# Fitting a small helical binder to ClpS

This site on ClpS, the bacterial ATP-dependent Clp protease adapter protein, posed a mixed chemical problem. Hydrophobic side chains lay among charged groups and exposed backbone, so a binder had to cover the oily parts while compensating polar atoms for the water they lost.

Target sequence: MHLPPAPRDRYGPGSRTLREAHTVAQPVGPTTTPVRQPGTESEVSPDLPWDVIVWDDPVNLMSYVVFVFKRVFGFPDHLARKLMLEVHEQGRALVASEPREQAERYVHALHGYGLRATMERPS

Starting binder, 86 residues: SYSEEVEREMAEKGLNYEEFGLERFRNFAKEDPEDVEEMARILYADDPEKYKEYLEAIRSGTMSLEEIREFKRQEVEYFKAEAAAQ

All structures were computed, and every verdict on binding came from a prediction about the interface, not a measurement. Each step made substitutions in the baseline, the best binder up to that point.

## Step 1

Glutamate 5 to threonine, aspartate 35 to leucine, leucine 43 to tyrosine and phenylalanine 79 to tryptophan sharply decreased predicted affinity. Leucine kept contact with target Phe67 but could not form aspartate's salt bridge to target Arg71. The larger ring at 79 reached target Leu85 but left target Ser63, Val66, Arg81 and Met84, and the binder shifted. Either loss may have mattered.

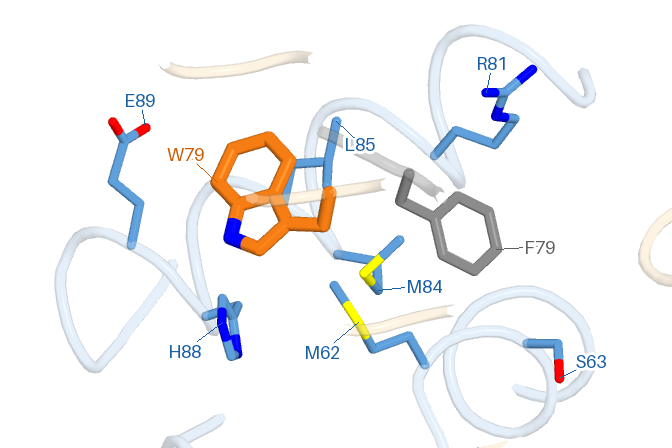
Phenylalanine 79 to tryptophan, with the old side chain gray, the new one orange, and target residues including Met62 and Leu85 blue. Only one of the repeated predictions is pictured each time, with dashes for its possible hydrogen bonds; the text goes by what most predictions agree on, which may be fewer bonds.

## Step 2

Aspartate 32 to tryptophan and glutamate 75 to isoleucine were expected to hurt badly. The model could no longer place the binder reliably. Binder Asp32 had lacked a steady partner, but Glu75, in the binder's fifth helix, had hydrogen-bonded to target Ser63 and the backbone of target Met62 and Ser63. Isoleucine's hydrocarbon side chain could make no such bonds.

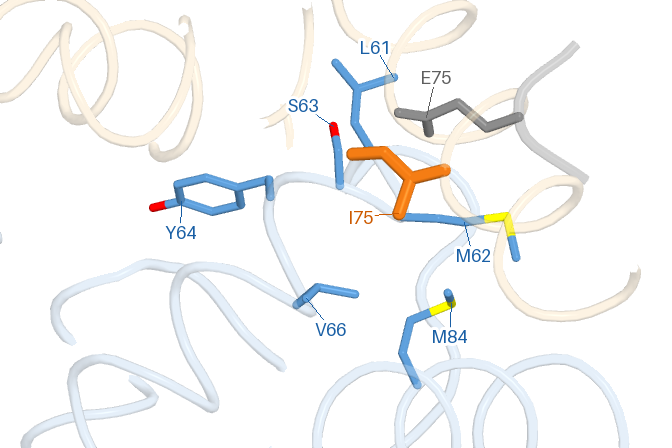
Glutamate 75 to isoleucine, overlaid on the earlier pose beside target Met62 and Ser63.

## Step 3

With tyrosine 2 to isoleucine and methionine 39 to phenylalanine, the design was far less likely to bind, by the model. Tyrosine had rested against target His111, Leu115 and Arg116 and bonded to the backbone of target Gly114; isoleucine only grazed Arg116. In the third helix, the rigid ring at 39 lost methionine's contact with target Leu61.

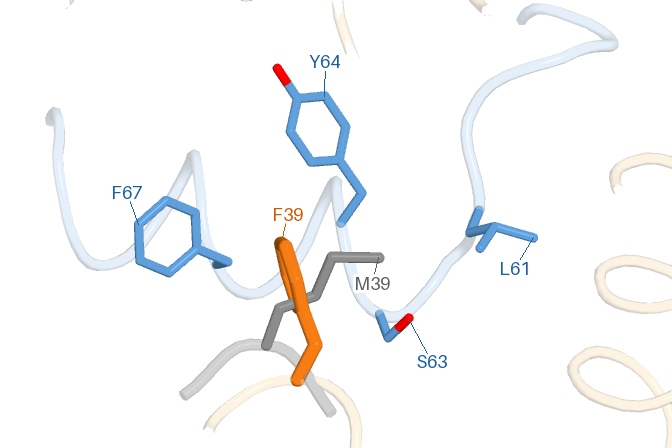
Methionine 39 to phenylalanine among target Leu61, Ser63, Tyr64 and Phe67.

## Step 4

Serine 1 to asparagine, serine 3 to alanine, glutamate 75 to phenylalanine and phenylalanine 79 to leucine were predicted to be very harmful. No dependable pose emerged. Removing both the carboxylate and the aromatic ring that had met target Met62 and Ser63 was a plausible cause.

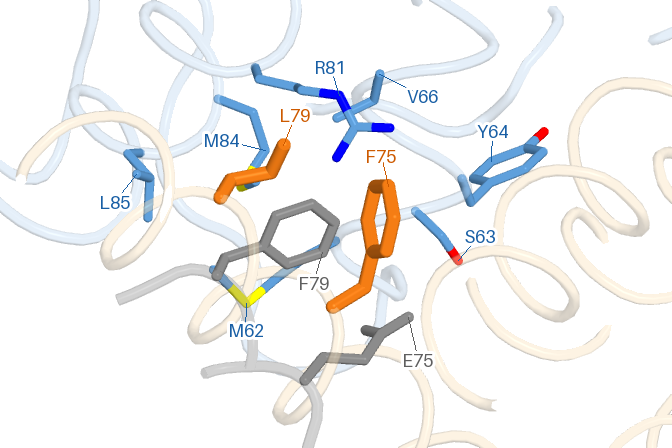
Phenylalanine 79 to leucine and glutamate 75 to phenylalanine, overlaid on the earlier pose near target Met62 and Ser63.

## Step 5

Serine 3 to tyrosine, methionine 39 to phenylalanine, glutamate 75 to histidine and valine 76 to threonine greatly decreased predicted affinity. The binder's placement became uncertain. Although capable of hydrogen bonding, histidine probably could not reproduce glutamate's fit against the backbone of target Met62 and Ser63.

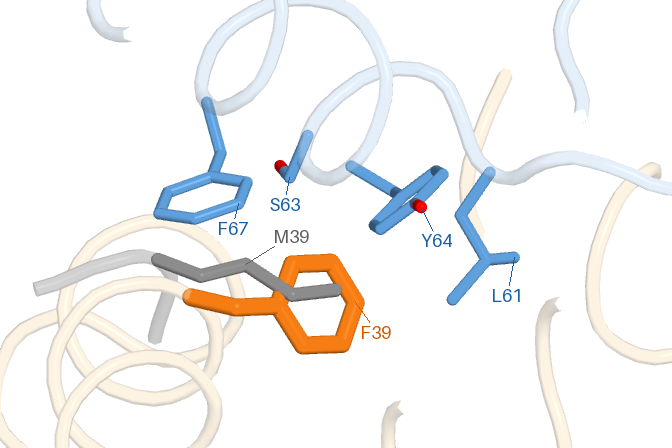
Methionine 39 to phenylalanine near target Tyr64 and Phe67.

## Step 6

Serine 3 to asparagine, aspartate 35 to methionine, tyrosine 54 to glutamine and glutamate 75 to serine were expected to hurt. In a shifted pose, methionine lay against target Tyr64 and Phe67 without the salt bridge to target Arg71. Binder positions 54 and 75 both lost their hydrogen bonds to target Ser63, with serine probably too short to span the gap.

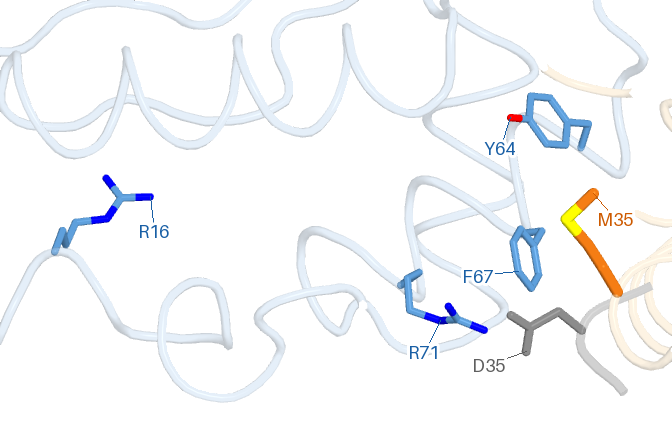
Aspartate 35 to methionine with target Tyr64, Phe67 and Arg71.

## Step 7

Leucine 65 to aspartate and glutamate 75 to isoleucine made binding much less likely, by the model. No reliable complex was found, but the old contacts suggested mismatched chemistry: a charge where leucine had touched target Val59, and a hydrocarbon where glutamate had accepted hydrogen bonds.

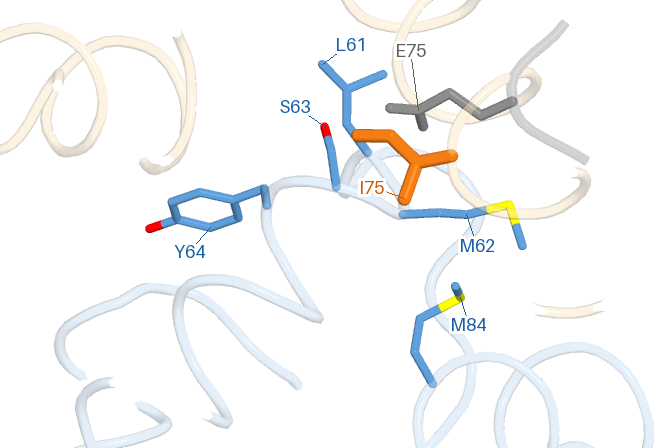
Glutamate 75 to isoleucine, superimposed on the earlier pose by target Leu61, Met62 and Ser63.

## Step 8

After methionine 39 to tryptophan and phenylalanine 79 to glutamate, predicted affinity decreased steeply. Tryptophan touched only target Ser63, giving up target Leu61, Tyr64 and Phe67. Glutamate formed a salt bridge with target Arg81, but binder Glu82 lost its own. The design apparently sacrificed hydrophobic packing merely to exchange charge partners.

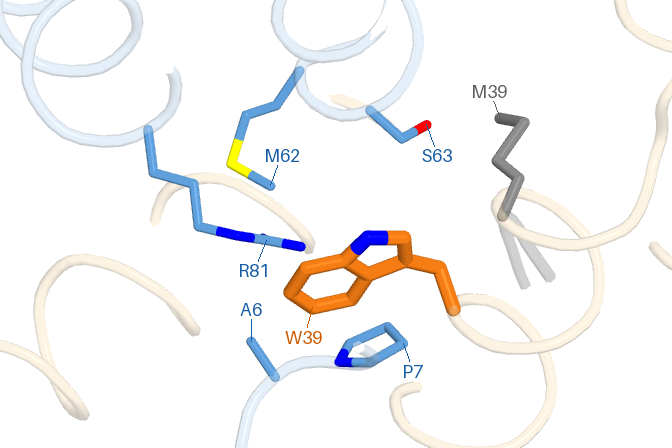
Methionine 39 to tryptophan near target Met62, Ser63 and Arg81, with the old binder overlaid on the new pose.

## Step 9

Phenylalanine 28 to methionine and lysine 80 to arginine were predicted to be harmless but no improvement, and were not kept. Methionine preserved the packing against target Tyr64 and Phe67. Arginine added a salt bridge to target Glu89, perhaps offset by packing lost elsewhere on target Val59, Leu61 and Ser63.

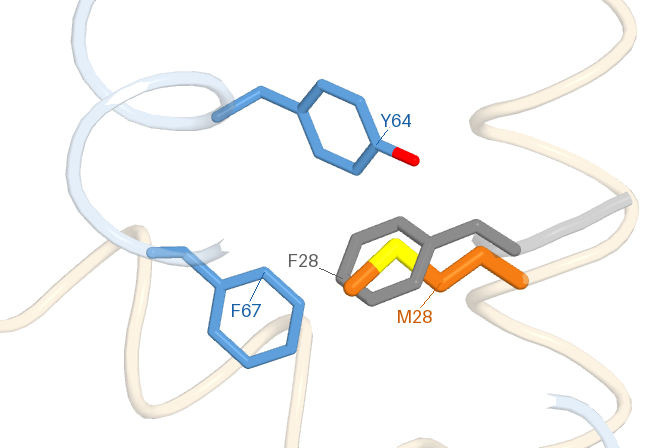
Phenylalanine 28 to methionine beside target Tyr64 and Phe67.

## Step 10

Aspartate 35 to serine and glutamate 82 to aspartate were predicted to be harmful. The shorter acid at 82 still paired with target Arg81, but serine had no lasting contact. The pose moved, and binder positions 35 and 38 both let go of target Phe67 and Arg71, the likelier source of the decline.

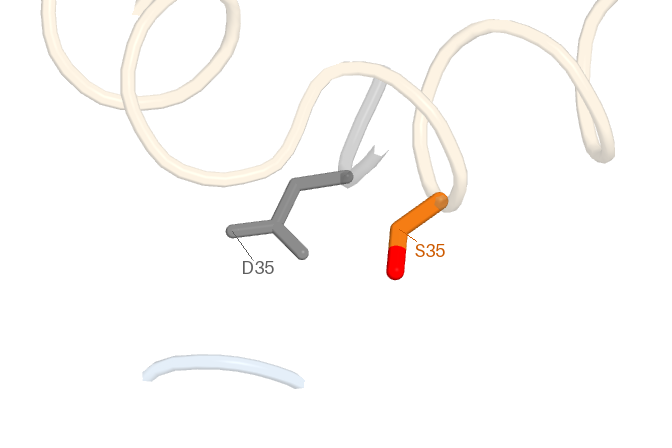
Aspartate 35 to serine, with the old binder overlaid on the new pose and no target residue near enough to draw.

## Step 11

Glutamate 5 to serine, glutamate 18 to leucine, glutamate 31 to serine and aspartate 32 to glycine left predicted affinity about the same. Only position 18 touched the target steadily, and leucine covered target Pro58 and Val59 as glutamate had, suggesting that the charge was dispensable. The starting design remained the baseline.

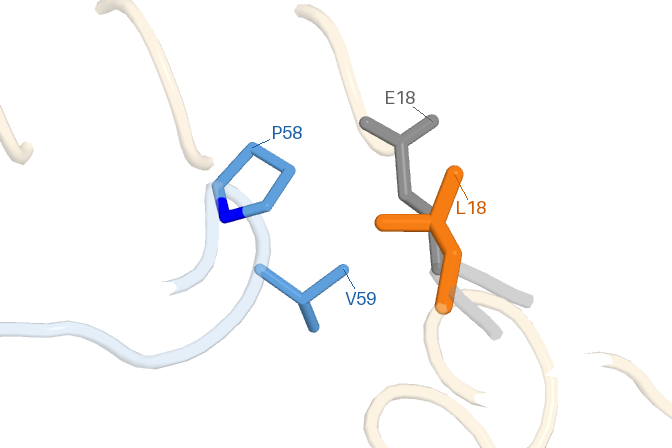
Glutamate 18 to leucine next to target Pro58 and Val59.

## Step 12

Glycine 21 to arginine and glutamate 38 to arginine were expected to help, and both entered the baseline. Glycine, in the second helix, had only brushed target Gly114, whereas arginine reached target Val59 and formed a salt bridge with target Asp57. Binder position 38 lost its contacts with target Phe67 and Arg71 and brought a like charge near target Arg81. Position 21 therefore seemed the source of the gain, though it was not tested alone.

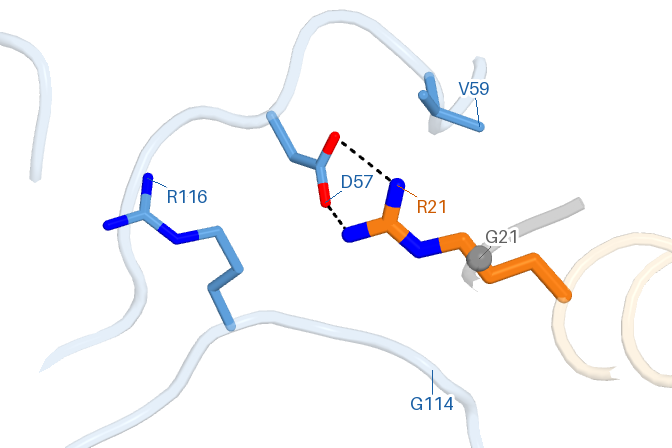
Glycine 21 to arginine with target Asp57, Val59, Gly114 and Arg116.

## Step 13

Serine 3 to histidine, phenylalanine 25 to isoleucine, lysine 72 to histidine and valine 76 to tryptophan were predicted to be strongly harmful. Tryptophan added contacts with target Leu85, His88 and Glu89, but position 72 lost lysine's hydrogen bonds to the backbone of target Asp57 and Asn60. Broader packing apparently could not make up for the other changes.

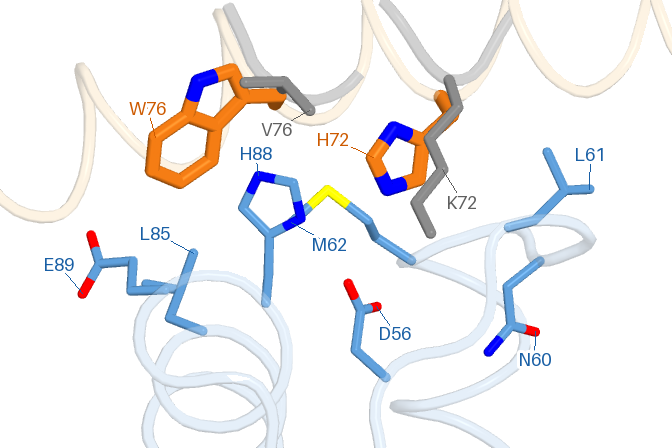
Lysine 72 to histidine and valine 76 to tryptophan near target Asn60, Met62 and His88.

## Step 14

With phenylalanine 25 to methionine and glutamate 75 to lysine, the model judged binding far less likely and gave no trustworthy pose. Phenylalanine had leaned on target Tyr64. Lysine put a positive hydrogen-bond donor where the backbone of target Met62 and Ser63 probably needed an acceptor.

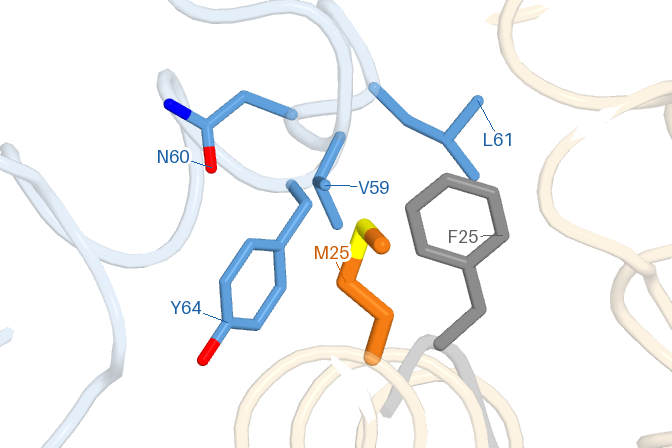
Phenylalanine 25 to methionine by target Leu61 and Tyr64.

## Step 15

Arginine 24 to proline and glutamate 75 to leucine were expected to hurt severely. The binder could not be positioned with confidence. Proline removed the side chain that had bonded to the backbone of target Gly112 and may have distorted the second helix, while leucine lacked glutamate's polar tip.

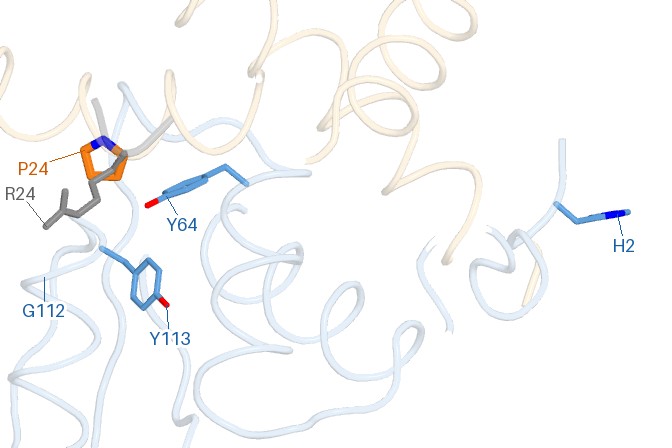
Arginine 24 to proline near target Gly112 and Tyr113.

## Step 16

Serine 3 to threonine, glutamate 31 to glutamine, isoleucine 68 to lysine and glutamate 82 to lysine were predicted to be roughly neutral, so the baseline stood. In a shifted pose, binder Lys68 retained packing against target Leu61 and bonded to the backbone of target Val59. This may have balanced losses that included the salt bridge from position 82 to target Arg81.

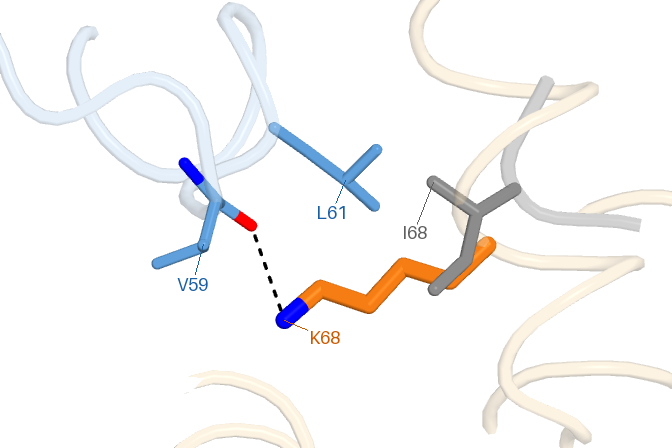
Isoleucine 68 to lysine by target Val59 and Leu61, with the old binder overlaid on the new pose.

## Step 17

Following phenylalanine 20 to threonine and phenylalanine 28 to leucine, predicted affinity decreased greatly. Local contacts explained little: binder Phe20 had only skimmed the target, and leucine still met target Tyr64 and Phe67. The pose shifted and the binder's N-terminus lost contacts, so the rings may have had a supporting role.

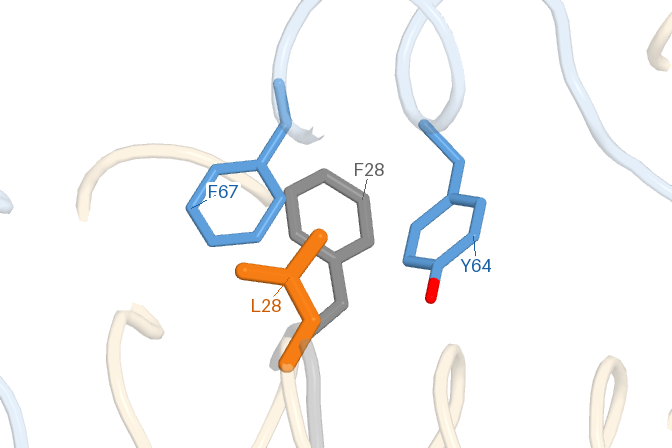
Phenylalanine 28 to leucine by target Tyr64 and Phe67, with the old binder overlaid on the new pose.

## Step 18

Arginine 38 to glutamate, methionine 39 to isoleucine, leucine 43 to alanine and isoleucine 68 to methionine increased predicted affinity, and all were kept. Restoring glutamate removed the like charge near target Arg81. The pose adjusted, and isoleucine settled against target Ser63, Tyr64 and Phe67, where the baseline's methionine had made only glancing contact. Binder Met68 reached target Val59 as well as Leu61. No substitution could be credited alone.

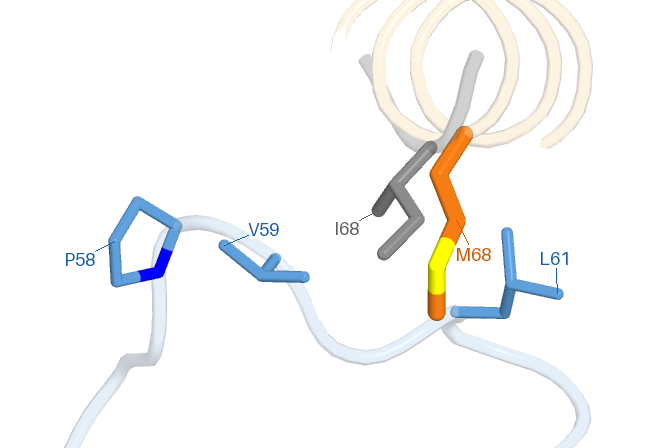
Isoleucine 68 to methionine with target Pro58, Val59 and Leu61.

## The resulting design

The best design came from step 18 and was far more likely to bind than the start, by the model. It carried glycine 21 to arginine, methionine 39 to isoleucine, leucine 43 to alanine and isoleucine 68 to methionine, and its interface was predicted with confidence.

Final sequence: SYSEEVEREMAEKGLNYEEFRLERFRNFAKEDPEDVEEIARIAYADDPEKYKEYLEAIRSGTMSLEEMREFKRQEVEYFKAEAAAQ

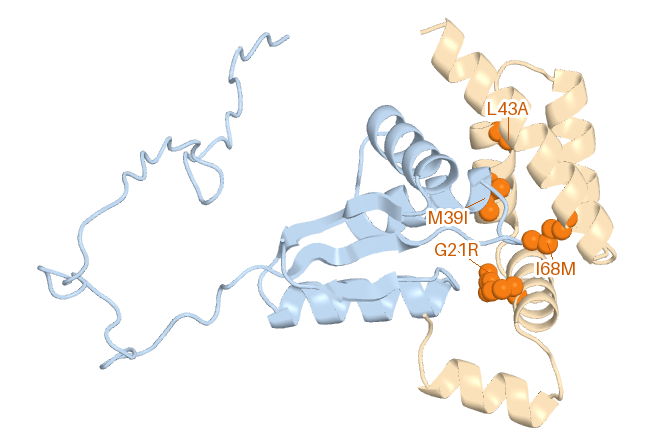
The final complex, with the target pale blue, the binder pale orange and side chains differing from the start as orange spheres.

## What ClpS wanted from a binder

The predictions favored polar anchors within a hydrophobic patch. Binder Glu75 bonded to target Met62 and Ser63, and every design replacing it fared worse, although always with other substitutions present. Long, basic binder residues Lys72, Arg21 and Arg24 donated hydrogen bonds to the target backbone; in the final complex, Arg21 engaged target Asn60 and Gly114 rather than Asp57.

Around these, the favored binder placed hydrophobic Phe25, Phe28, Ile39 and Ile42 along the target helix bearing Tyr64 and Phe67. Binder Met68 covered target Val59 and Leu61, binder Phe79 covered target Met62 and Met84, and acidic binder Asp35 paired with target Arg71.

The predictions disfavored combinations that removed the acid at binder position 35 or 75, put an aromatic ring at 39, or replaced Phe79 with tryptophan, leucine or glutamate.